Side-chain swaps in a nanobody against a Sebaldella PRD domain-containing protein

Target, a PRD domain-containing protein from Sebaldella: MEQNFLEDVRQHLGLSEADFSKYTENAAEVEKILEENNVIFTYEFKLVFYSHIVSFCQRLEAKEKLNVTNSGFEEEVSKEAYGISSKIITMLSEKYGTEADDLEIILAAIQIQLALEFQNQ

Starting binder, a nanobody of 118 residues: QVQLQESGGGLVQAGGSLRLSCAASGSLFGFFGAGWYRQAPGKEREFVAAIRRSGRTNYADSVKGRFTISRDNAKNTVYLQMNSLKPEDTAVYYCAVDLGYDGLFRYWGQGTQVTVSS

Predicted structure:
Amino acid sequence: MEQNFLEDVRQHLGLSEADFSKYTENAAEVEKILEENNVIFTYEFKLVFYSHIVSFCQRLEAKEKLNVTNSGFEEEVSKEAYGISSKIITMLSEKYGTEADDLEIILAAIQIQLALEFQNQ
Amino acid sequence: QVQLQESGGGLVQAGGSLRLSCAASGSLFGFFGAGWYRQAPGKEREFVAAIRRSGRTNYADSVKGRFTISRDNAKNTVYLQMNSLKPEDTAVYYCAVDLGYDGLFRYWGQGTQVTVSS
């Protein structure tokens, strides 16, 4: 399951294997942070989360900001989910020579929040 | 895979009430958002109501005050309470579930018929 989800992410994003291969190391580093913080995704949420992560990396490469109006997304995340997301977004942003963007932290934290809620059931 | 099971449709007299349910199955818990859409014969599918994980709701103007969307996270189920039904509410009602904020991972149910007689 772990290895096959990256192929599903690639196909979802419509990327060639060549274009996608440059994100696999980033995905592995993100997965390490998730493991260290005991975040466990279902397969479907793993697909959603890593599709977002790869898209974020593409924005970092392009020096583009996310074009999404914040409509109260901070209501969807706890301080814990925000903190874990901040580690991930900061690590990736620094690899591309930029500062972490708060909206990006919030949006990635949504999926982490959902995972944490599932684990506490 | 995510599967959605809709129920609660049927025939009702104008002024009556129905409650639609949409149960998400499989390993899915805690989807970001869910909504109801409807499609009358010969018309485009239209938005009815949506609800987020936080409980934040949004309604089409045509149903405000009559319809209420809610969710039961323990049952992984979304509801649409429809009161004061009118013949123009007649349609196939579709449940949709969004796994993320941007709608790119949306799943649809098969639909349930609601028929409101005059």

The site was mostly helical, with hydrophobic target residues such as F45, V48, F73 and L114 alongside the acids E44, E75, E76 and E117. All three binder loops reached it: CDR1 with S27, L28, F29 and F32, CDR2 with R52, R53, S54 and R56, and CDR3 with L99, Y101 and F105. Numbering runs sequentially along each chain and follows no antibody scheme. Every structure and binding outcome here was computed, and none was measured.

Applied to the starting binder, L28K/F31G yielded a looser predicted binder. In CDR1, L28 had packed on target F45, whereas the lysine only grazed target Q121. F31 had made little contact, and the glycine made little too. Lost hydrophobic packing may explain the decline, but the two swaps could not be separated. The starting binder remained the working design.

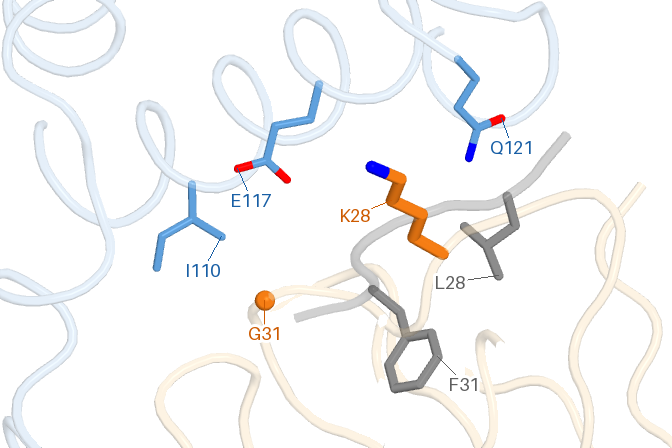
L28K/F31G near target I110, E117 and Q121, with the old binder laid onto the new pose; old side chains are gray, new ones orange and target residues blue. Dashes in these pictures mark polar contacts in a single prediction; the text goes by what most predictions agree on, which may be fewer bonds.

S27P/R56Y was a large predicted loss for binding. S27 in CDR1 had hydrogen-bonded to target E44, which proline cannot do. R56 in CDR2 had formed a salt bridge with target E75 and a hydrogen bond to the backbone of S71, while the uncharged tyrosine merely brushed target N70. Both swaps removed polar links to an acidic surface, a likely reason for the drop.

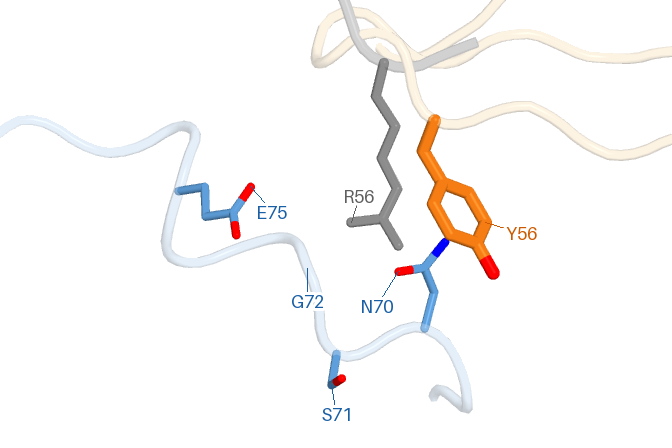
R56Y with target N70, S71, G72 and E75.

The binder bearing G30I/L104D was predicted to engage the target more tightly than the working design did. Where CDR1 had offered only a glycine, I30 packed on target L114, E117, F118 and Q121. In CDR3, D104 turned a glancing contact with target H12 into packing and a hydrogen bond. Together these apparently outweighed the loss of binder R53's contacts with target E76, and the variant became the working design.

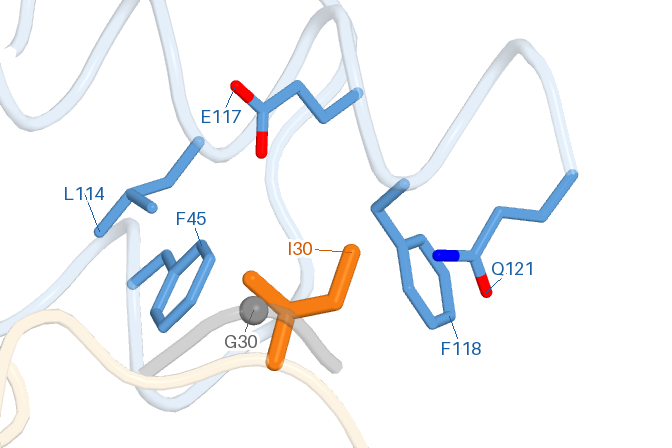
G30I with target F45, L114, E117, F118 and Q121.

R52T/G100H yielded a much looser predicted binder, for which no reliable pose emerged. R52 had hydrogen-bonded to target S71, packed on F73 and formed a salt bridge with E76, a combination beyond the reach of a short, neutral threonine. Histidine may also have crowded CDR3, where G100 lay close to target V48 and Q111.

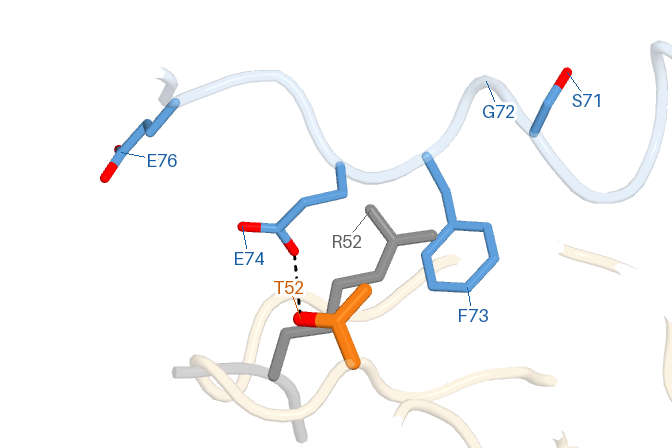
R52T with target S71, G72, F73, E74 and E76.

F31M/F32N was a large loss for predicted binding and left the pose uncertain. F31 had only skimmed target L114, but its CDR1 neighbor F32 had packed on target F73, E76 and I110. Replacing that ring with a small polar amide was the likelier cause, although neither swap was tested alone.

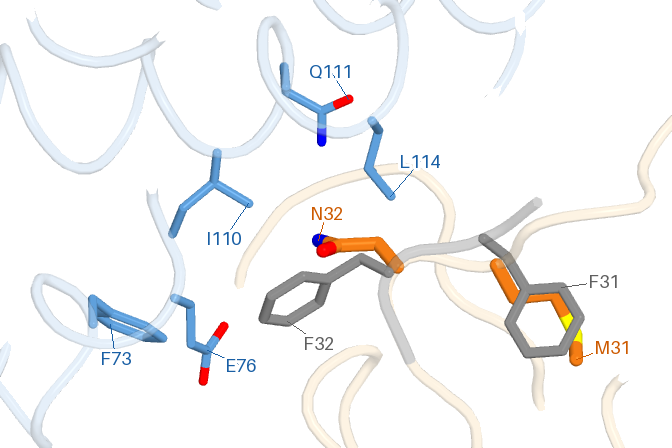
F31M/F32N with target F73, E76, I110, Q111 and L114.

The binder bearing F29T/R52G was expected to engage the target far less tightly, and it could not be placed with confidence. F29 had by now only a faint contact with target F118, whereas glycine removed the whole side chain that R52 had laid against target S71, F73 and E76. A second steep fall involving R52 suggested that this arginine helped to anchor CDR2.

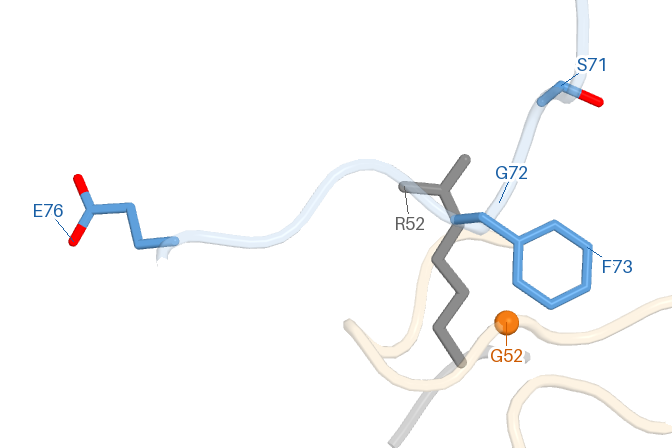
R52G with target S71, G72, F73 and E76.

L28D/F29P, applied to the working design, yielded a tighter predicted binder and was carried forward. D28 traded the leucine's packing on target F45 for packing and a hydrogen bond at target T42, whose hydroxyl suits a carboxylate. P29 made no lasting contact but may have stiffened CDR1. Binder I30 took over the packing on F45 and gave up target L114, E117 and Q121, while binder R53 settled on L114.

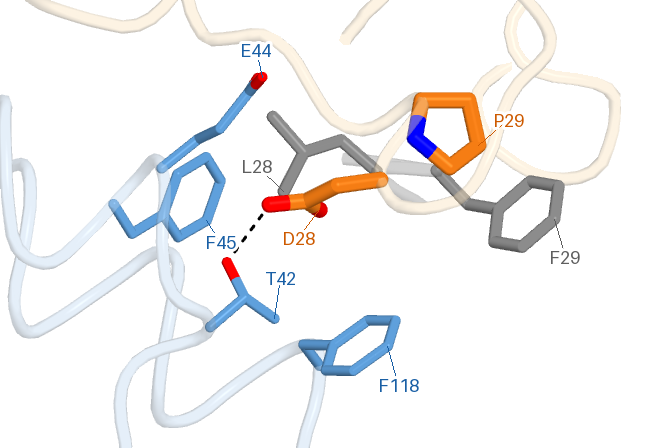
L28D/F29P with target T42, E44, F45 and F118.

P29S/S54A was predicted to be roughly binding-neutral, so the working design stood. Neither proline nor serine at binder position 29 held a steady contact. In CDR2, alanine lost the serine's side-chain hydrogen bond to target E76 but kept the one made by the backbone, which suggested that the hydroxyl was dispensable.

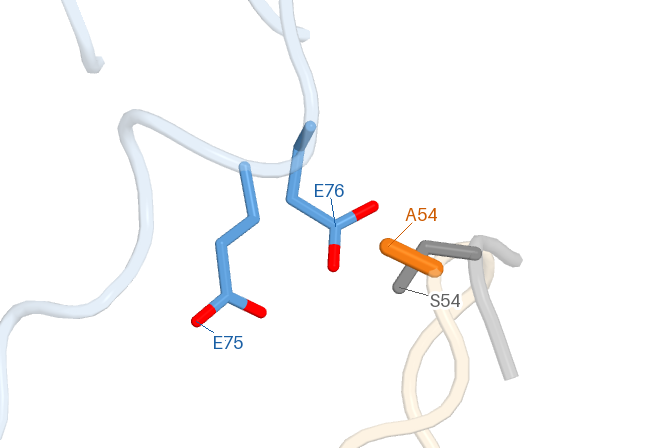
S54A with target E75 and E76.

The binder bearing D28Y/F32L engaged the target far less tightly in the prediction. Y28 packed on target T42, F45 and F118 but lacked the aspartate's hydrogen bond. L32 rested on target L114 and left the phenylalanine's partners F73, E76 and I110, and binder R56 lost its salt bridge to target E75. Extra packing at position 28 evidently did not make up for these losses.

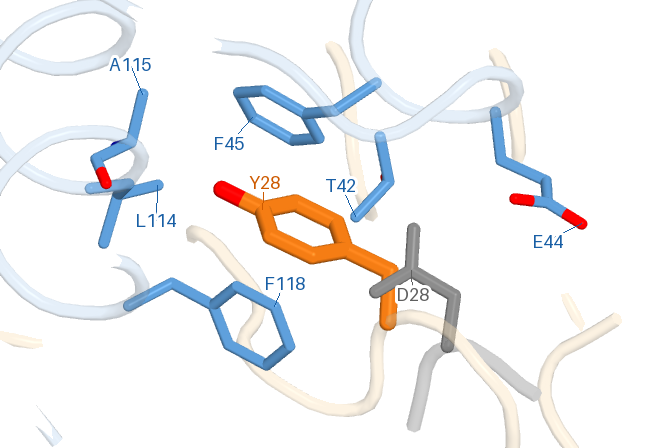
D28Y with target T42, E44, F45, L114, A115 and F118.

D28V/Y101L yielded a much looser predicted binder. V28 packed on target E44 and F45 in place of bonding to T42. In CDR3, L101 still met target F73 and L107 and added I110, but it lost the tyrosine's contact with H52. Hydrophobicity alone may be insufficient at position 101, though the swap at 28 could share the blame.

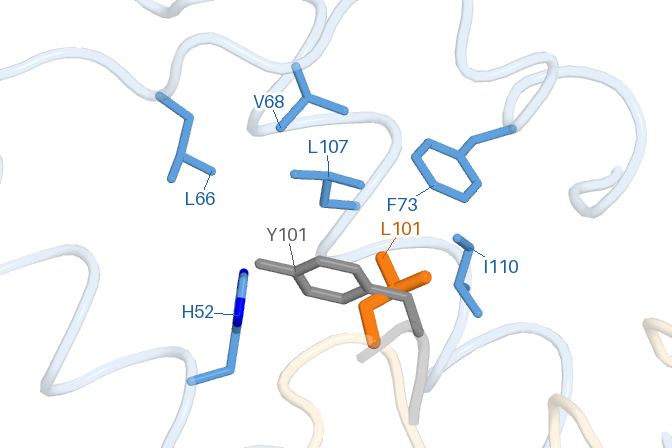
Y101L with target H52, L66, V68, F73, L107 and I110.

F32W/Y101N was a large predicted loss, with no trustworthy pose. Binder F32 and Y101 had both packed on target F73, the first also reaching I110 and the second H52 and L107. Tryptophan may have been too bulky for that shared patch, and asparagine too small and polar.

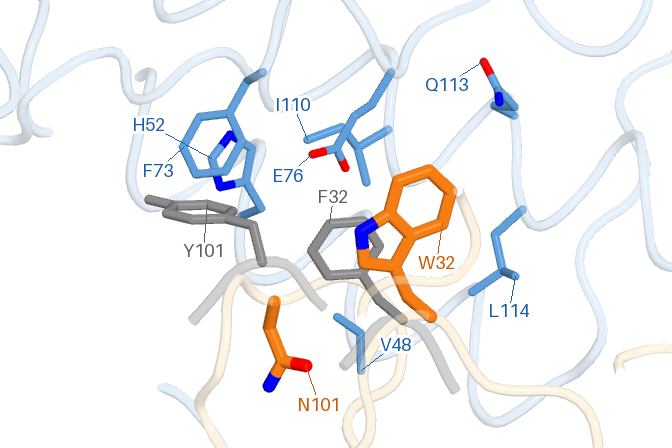
F32W/Y101N with target V48, H52, F73, E76, I110, Q113 and L114.

The binder bearing S54A/G103D was predicted to engage the target more tightly, and it became the working design. A54 again kept only the backbone hydrogen bond to target E76, and position 103 in CDR3 had no steady target contact before or after. The contacts did not explain the gain. The earlier neutral result for P29S/S54A hinted at a role for D103, perhaps through loop shape, without establishing one.

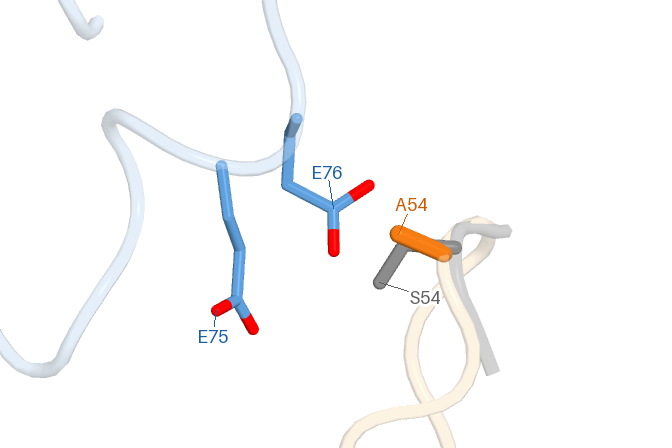
S54A with target E75 and E76.

D28H/A54Q yielded a predicted binder about equivalent to the working design, which was retained. H28 preserved the hydrogen bond to target T42 and added packing on E44 and F45. Q54 kept the backbone bond to target E76 and packed on it as well, while binder Y107 lost a hydrogen bond to target E44. Position 28 thus seemed not to require a negative charge.

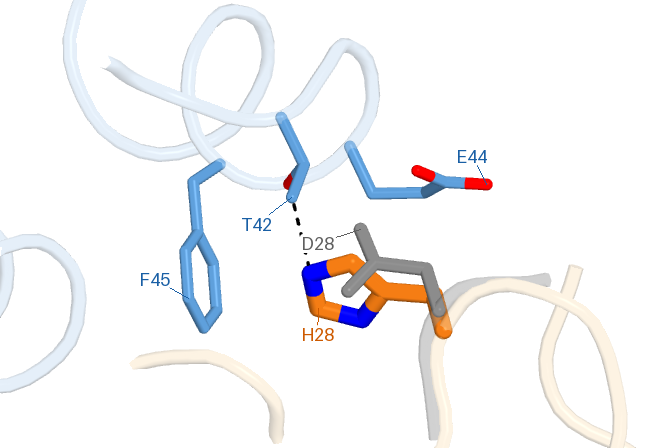
D28H with target T42, E44 and F45.

D28L/D104N was a predicted loss for binding. The restored leucine found no steady contact where D28 had bonded to target T42, and N104 only grazed target H12 where D104 had bonded to it. Binder Y107 also lost its bond to target E44. Any of these missing hydrogen bonds could have contributed.

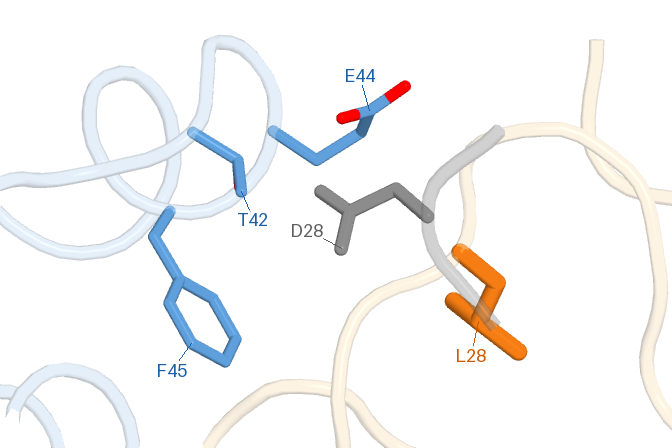
D28L with target T42, E44 and F45.

The binder bearing F105E/Y107P was expected to engage the target far less tightly, and its pose was unresolved. In CDR3, F105 had packed on target H12, L47, V48 and S51, a largely nonpolar surface poorly suited to glutamate. Proline removed Y107's hydrogen bond to target E44 and may also have distorted the base of the loop.

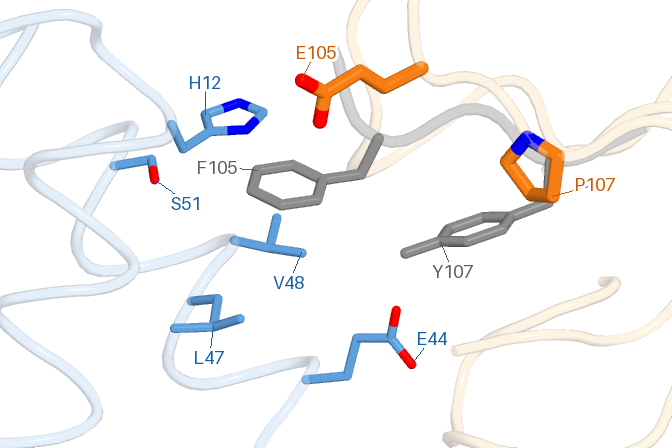
F105E/Y107P with target H12, E44, L47, V48 and S51, the variant laid onto the earlier design's pose.

A34G/D104S yielded a binder predicted to be about equal to the working design, and it was not adopted. Position 34 in CDR1 made no steady contact in either form. S104 gave up the hydrogen bond to target H12, so that bond appeared inessential. By inference, the decline with D28L/D104N may have owed more to position 28.

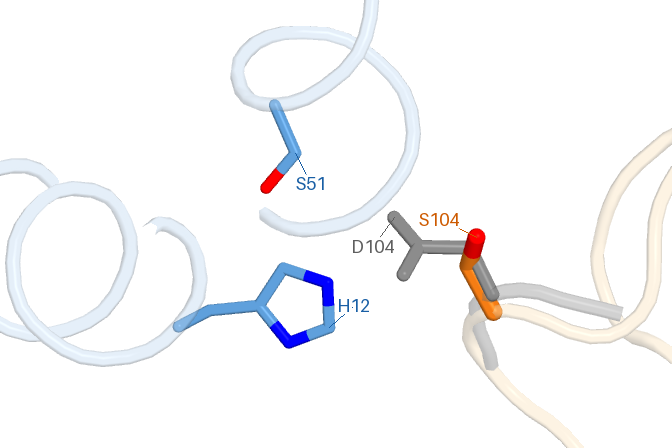
D104S with target H12 and S51.

F32Y/Y101Q was a large loss for predicted binding. Y32 still packed on target E76 and I110 but no longer on F73. The flexible, polar Q101 made only light contacts, and binder D104 lost its hold on target H12. Neither position now packed on target F73, which plausibly explained much of the fall.

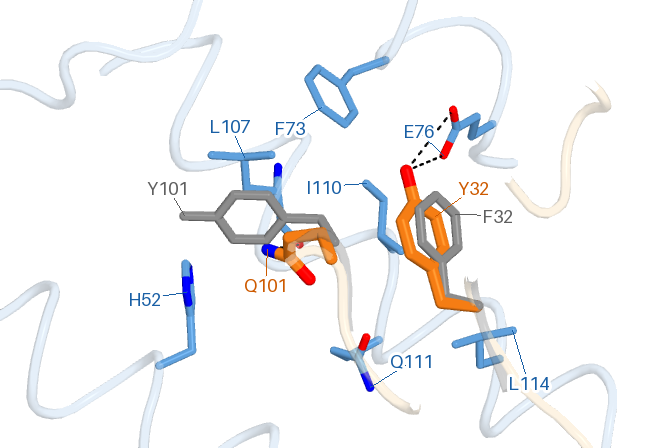
F32Y/Y101Q with target H52, F73, E76, L107, I110, Q111 and L114.

The binder bearing R52N/Y101K was predicted to engage the target far less tightly. N52 kept contact with target F73 but lost S71 and E76. K101 packed on target L107 and I110 but left H52 and F73, bringing a charge to a mostly hydrophobic patch. The pose shifted, and binder F32 also slipped off target F73, consistent with these three binder positions acting together.

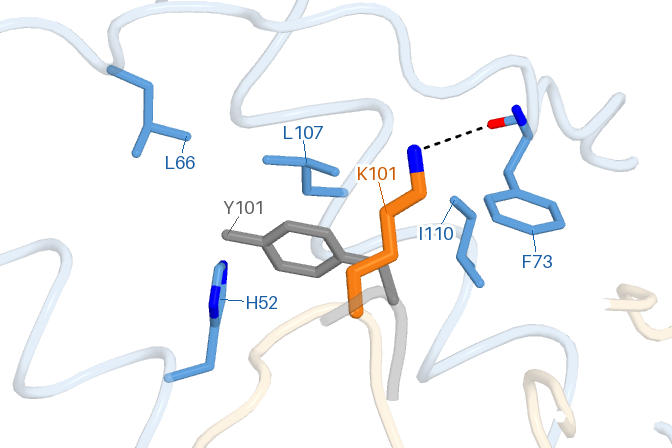
Y101K with target H52, L66, F73, L107 and I110.

The best design overall carried L28D/F29P/G30I/S54A/G103D/L104D. It was predicted to bind far better than the starting nanobody, and its interface was modelled with confidence.

Final binder: QVQLQESGGGLVQAGGSLRLSCAASGSDPIFFGAGWYRQAPGKEREFVAAIRRAGRTNYADSVKGRFTISRDNAKNTVYLQMNSLKPEDTAVYYCAVDLGYDDDFRYWGQGTQVTVSS

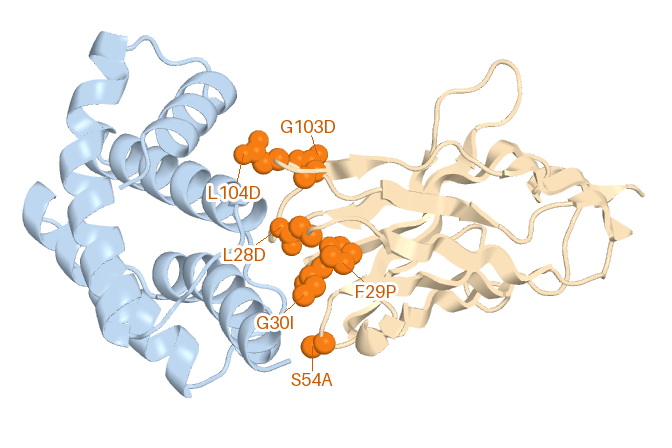
The whole final complex, with the target pale blue, the binder pale orange and the side chains that differ from the start as orange spheres.

The predictions favored a binder that surrounded target F73 with phenylalanine at 32, arginine at 52 and tyrosine at 101. Every variant that altered one of these fared far worse, although each carried two swaps. They also favored keeping F105 against target L47 and V48, Y107 bonded to target E44, and R56 paired with target E75. Binder R53 and L99 contributed contacts but were never varied.

At the edge of the site, the predictions favored a hydrophobic residue such as isoleucine at binder position 30, against target F45 and F118, and a hydrogen-bonding partner for target T42 at position 28, either aspartate or histidine. Binder positions 29, 54 and 104 tolerated some variety, and aspartate at 103 accompanied a predicted gain without a steady contact. The changes to avoid were resizing the central aromatic side chains or making them more polar, and removing the arginines that faced the target's acids.